Scientist: How does a small helical protein grip a surface where acids and bases crowd around a few hydrophobic patches? That is the problem posed by this site on the Bacillaceae sporulation lipoprotein YhcN/YlaJ.

Target sequence: MLIGCGTDTGQGTSDNPNNVELTKISTQRKDTDQQLANKAKDILKKKESVSGVNAVNTSKKLVIAVDVPQHERFKMAETRKKLRKEMKKKFSQVDVELSTDQKIILELEKLEEKLQKGSIKKKDLEKQVEDIIKLSKEQT

Starting binder, a 73-residue miniprotein: QSVDSLSRPQFEFYYYYQTGQLRRLVRRALRRGASEAELERILEEFRRRARAAGLPTEFLTPRMFRRMVRQLQ

Colleague: The structures and binding effects are plausible, but all are computed rather than measured. Each variant is compared with the reference, the best design so far.

Scientist: Tighter or looser binding after Y15T?

Colleague: Far looser, by prediction. Y15, in the binder's first helix, lies against target Q102 and hydrogen-bonds to it. Threonine keeps a hydroxyl but probably lacks the reach, and no reliable bound arrangement emerges.

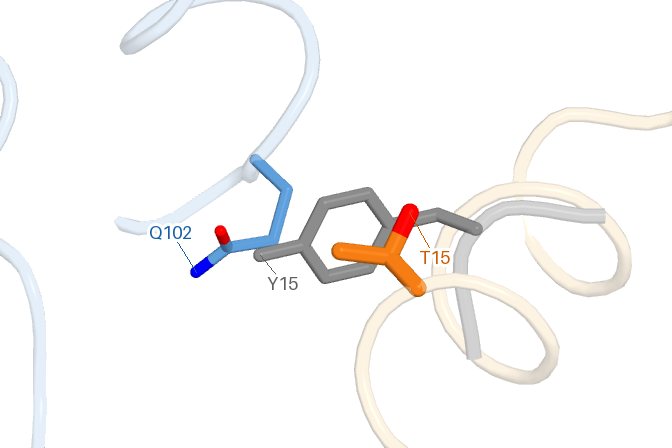
Y15T near target Q102, with the old side chain gray, the new one orange and target residues blue. Here and below, any dashes link polar atoms that lie close in one sampled model; the description keeps to bonds found in a majority of the models.

Scientist: Describe the change in predicted affinity from E12Q.

Colleague: Predicted affinity rises. E12, in the first helix, puts a negative charge beside target D101. Glutamine only grazes D101 and Q102, so relieved repulsion is the likely benefit. The binder also shifts, trading several polar contacts for backbone hydrogen bonds to target K103. This becomes the reference.

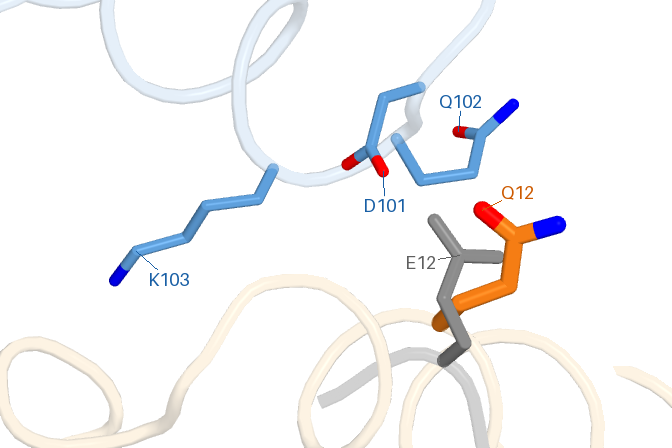
E12Q with target D101, Q102 and K103.

Scientist: Say whether L55Q raises binding.

Colleague: It doesn't; it lowers predicted binding. Neither side chain at this loop position keeps contact with the target. The binder's backbone bonds to target K103 vanish while packing grows elsewhere, suggesting an indirect effect.

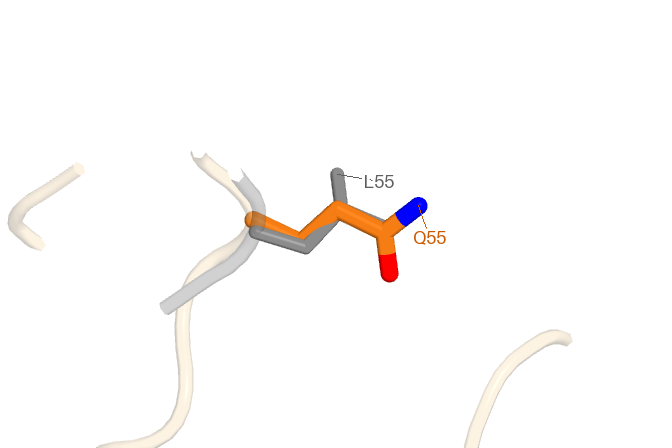
L55Q, with no target residue close enough to draw.

Scientist: In the model, does D4E tighten or loosen the complex?

Colleague: It loosens the modelled complex. D4, in the binder's opening loop, forms a salt bridge with target K110 and a backbone hydrogen bond with K103. Glutamate only brushes those lysines, and the binder shifts. The charge is unchanged, so the extra length may misplace it.

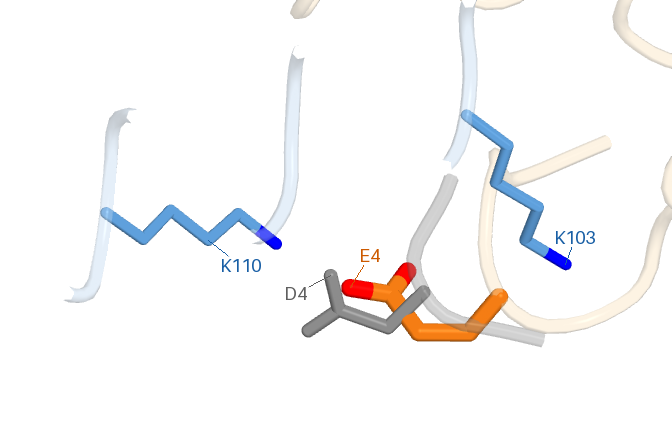
D4E with target K103 and K110.

Scientist: Tell me if R67Q affects binding.

Colleague: Yes, predicted binding is severely compromised. R67, in the binder's third helix, rests on target G52, hydrogen-bonds to N54 and pairs with the target's D67. Glutamine is shorter and neutral, which may be why no dependable complex forms in the model.

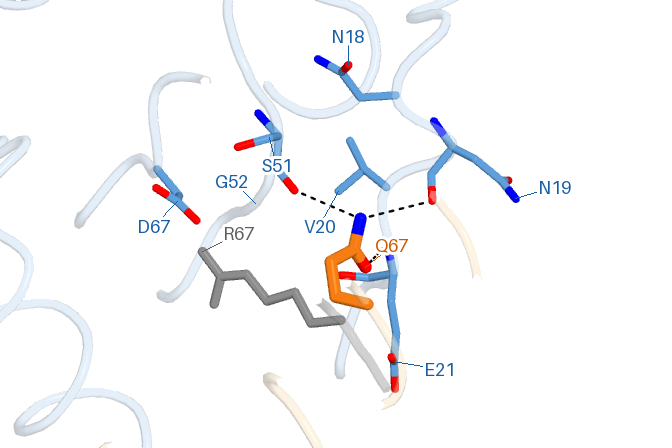
R67Q with target residues including E21, S51, G52 and D67.

Scientist: For the variant with M68I and Q71R, which way does binding move?

Colleague: Sharply downward, in the prediction. Both sit in the third helix, where position 68 has no lasting target contact either way. Q71 packs against target S51 and hydrogen-bonds to S51 and D67; arginine retains only the bond to S51. It may fit poorly, but the two replacements can't be separated.

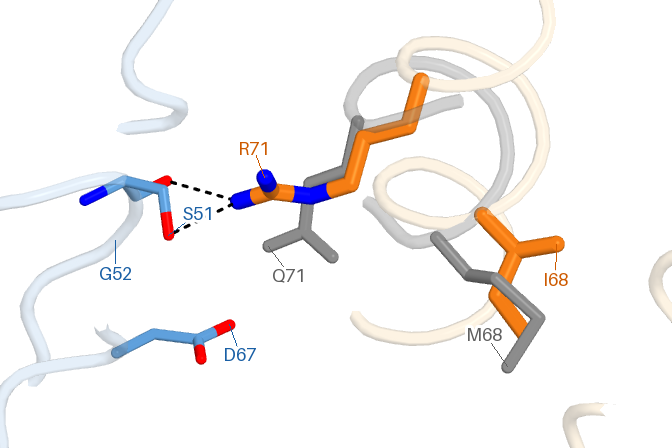
M68I and Q71R with target S51, G52 and D67.

Scientist: Tighter or looser after Q71R with L72V?

Colleague: Much looser, as computed. Binder L72 makes no regular target contact, and the variant has no trustworthy placement to inspect. Q71R is common to both pairs, which makes it suspect, though it never appears alone.

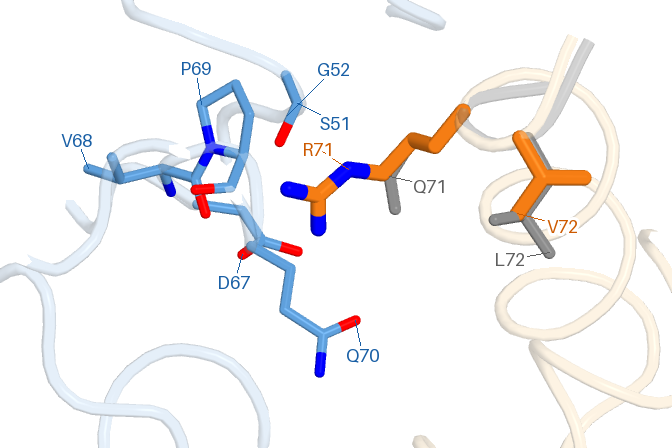
Q71R and L72V laid onto the earlier design's pose, with target residues including S51, G52 and D67.

Scientist: What does Y17V do to predicted affinity?

Colleague: Predicted affinity holds about steady. Neither residue at this first-helix position engages the target, and contacts elsewhere merely rearrange. The ring seems dispensable, but the reference stays, with E12Q as its only replacement.

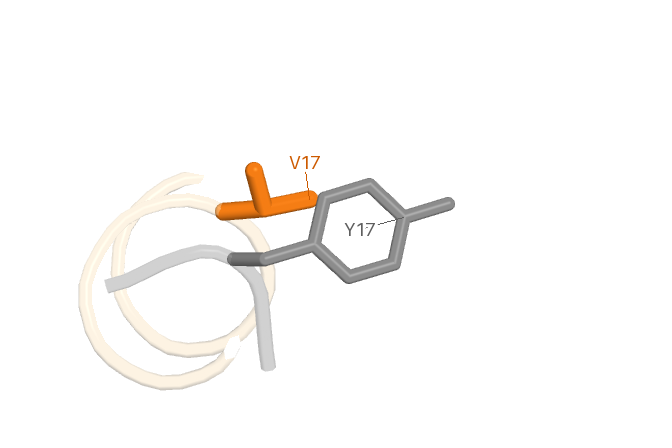
Y17V, with no target residue within drawing range.

Scientist: Say whether R63E with R67W raises binding.

Colleague: It doesn't; predicted binding drops steeply. R63, in the third helix, forms salt bridges with target E109 and E112 and a hydrogen bond with T23. Glutamate would face those acids with like charge, while tryptophan can't reproduce binder R67's salt bridge. No convincing complex emerges, and either replacement could be responsible.

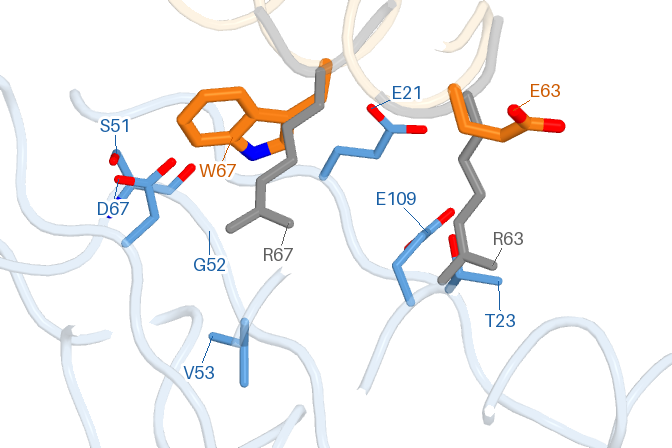
R63E and R67W laid onto the earlier design's pose, with target residues including T23, D67 and E109.

Scientist: Does R51E tighten or loosen the modelled complex?

Colleague: It tightens the modelled complex. Position 51, in the binder's second helix, has no sustained target contact before or after. Binder Y15 regains its hydrogen bond to target Q102, and D4 switches its salt bridge to target K103. Yet Y17V does the same without benefit, so the contacts don't explain the gain. The reference now carries E12Q and R51E.

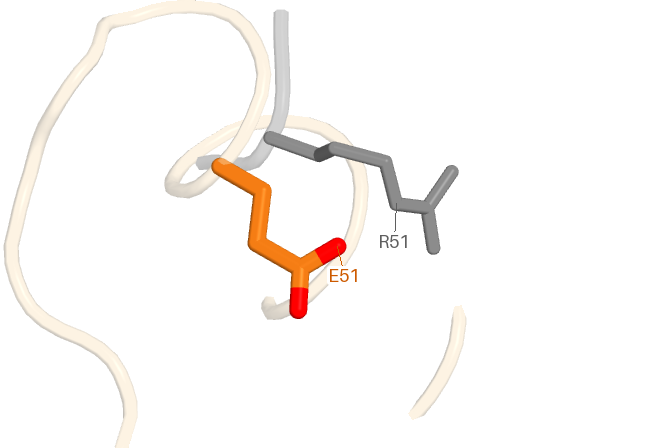
R51E, with no target residue near enough to show.

Scientist: Tell me if F11W affects binding.

Colleague: Yes, it badly compromises predicted binding. F11, in the first helix, nestles against target Q102, K103 and L106. Tryptophan loses L106, and binder D4's salt bridge to target K103 goes too. The larger ring probably can't settle into the same hydrophobic spot.

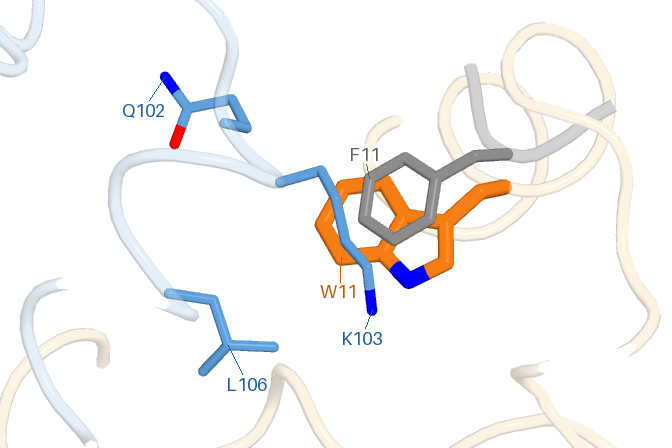
F11W with target Q102, K103 and L106.

Scientist: For Q18L with L55Q, indicate the direction of any change.

Colleague: Upward: predicted binding improves, and both join the reference. Neither first-helix position 18 nor loop position 55 holds a target contact, and binder E58 loses some packing on target K110, so the interface offers no explanation. L55Q is unfavorable alone, but that comparison lacks R51E, so we can't simply credit Q18L.

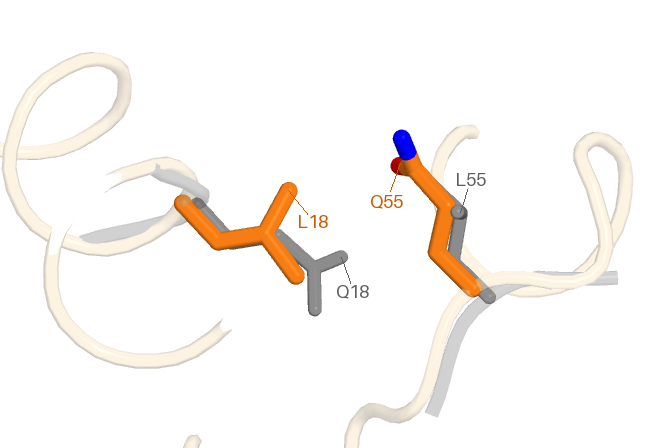
Q18L and L55Q, with no target residue close enough to draw.

Scientist: Tighter or looser with R23F?

Colleague: Looser, in the model. Binder R23, in the first helix, hydrogen-bonds to target Q70. Phenylalanine has no side-chain donor and finds no lasting contact in exchange, suggesting that this spot suits a polar group.

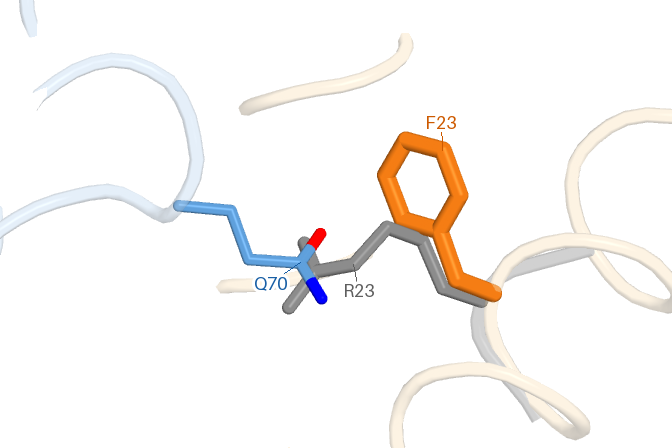
R23F with target Q70.

Scientist: Describe how predicted affinity responds to F59I.

Colleague: Predicted affinity falls. Loop residue F59 only skims target L106. Isoleucine loses even that, and binder E58 slips off L106 as well. The ring may help shape the loop more than it grips the target.

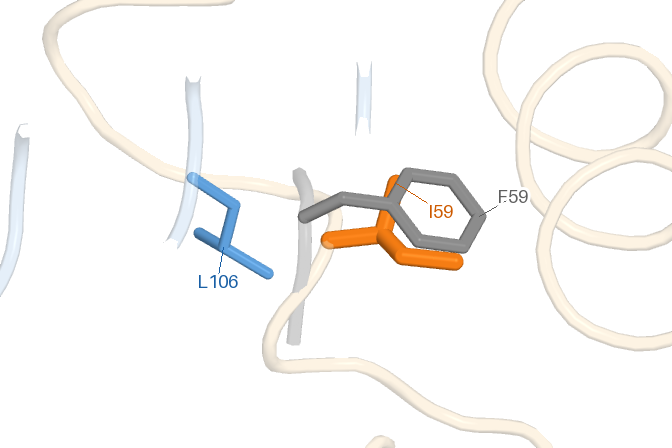
F59I with target L106.

Scientist: Say whether Y15L raises binding.

Colleague: It doesn't; it greatly lowers predicted binding. Leucine still packs against target Q102 but can't make tyrosine's hydrogen bond, and binder R8 loses packing on target K103 and L135. Together with Y15T, this suggests that neither hydrophobic bulk nor a short hydroxyl side chain suffices.

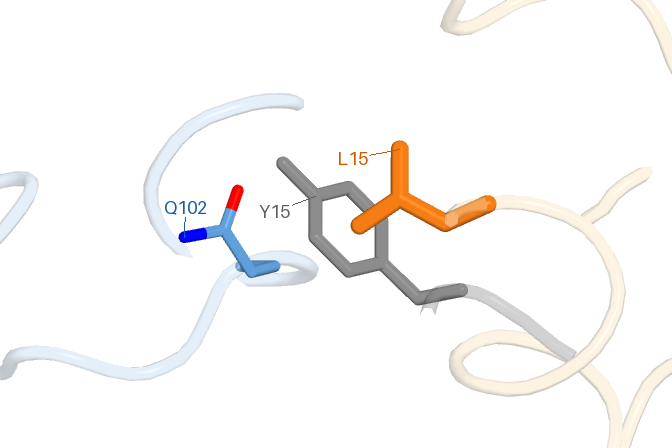
Y15L with target Q102.

Scientist: In the model, does R8E tighten or loosen the complex?

Colleague: It loosens the modelled complex greatly. R8, in the first helix, forms a salt bridge with target D101, hydrogen-bonds to the L135 backbone and packs against both, plus K103 and T140. Glutamate, probably repelled by D101, merely grazes target Q139. Binder P9 also loses its hold on target T140.

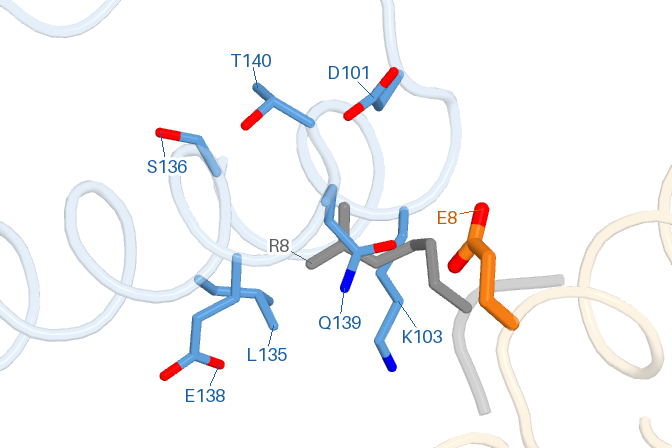
R8E with target residues including D101, K103, L135, Q139 and T140.

Scientist: Tell me if Y15F with E58S affects binding.

Colleague: Yes, predicted binding suffers heavily. Phenylalanine keeps the packing on target Q102 but not the hydrogen bond. In the loop, E58 packs on target L106 and pairs with K110, while serine does neither, and binder T61 lets go of target E109. The result fits a role for tyrosine's hydroxyl without isolating it.

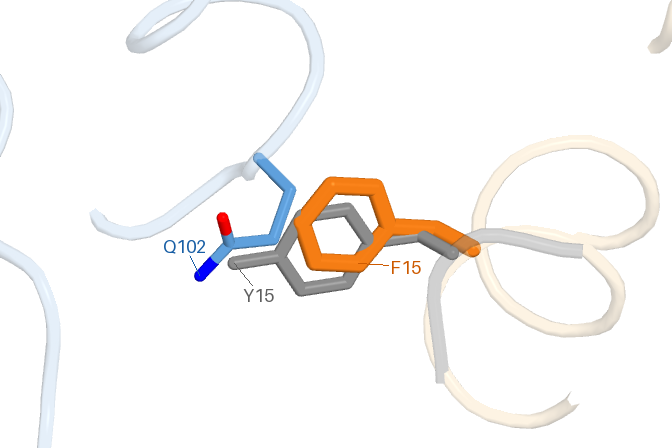
Y15F with target Q102.

Scientist: Which design comes out best overall?

Colleague: The one carrying E12Q, Q18L, R51E and L55Q. Its interface is confidently modelled, and it is predicted to bind far better than the start.

Final sequence: QSVDSLSRPQFQFYYYYLTGQLRRLVRRALRRGASEAELERILEEFRRRAEAAGQPTEFLTPRMFRRMVRQLQ

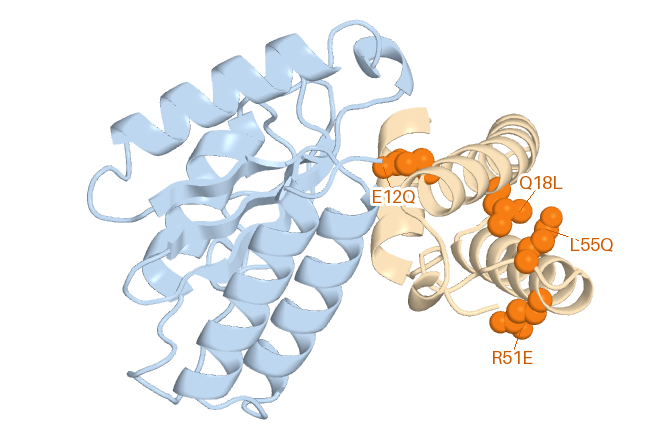
The final complex, with the target pale blue, the binder pale orange and side chains that differ from the start as orange spheres.

Scientist: So what does this target want from a binder?

Colleague: Along the first helix, the predictions favor arginine at 8 for target D101, phenylalanine at 11 for L106, neutral glutamine at 12, tyrosine at 15 for Q102 and a hydrogen-bond donor at 23 for Q70. In the loops, they favor keeping binder D4 and F59, and probably E58 opposite target K110.

In the third helix, they favor arginine at 67 by target G52 and N54. With less direct evidence, they support arginine at 63 for target E112 and glutamine at 71 for S51. Binder R66 and R70 pair with target E21, though neither is varied.

Positions away from the interface can help, for reasons the contacts leave open. At the interface, the predictions argue against putting acids near target D101, enlarging the ring at binder position 11, or giving up the reach and polar tips of binder Y15 and R67.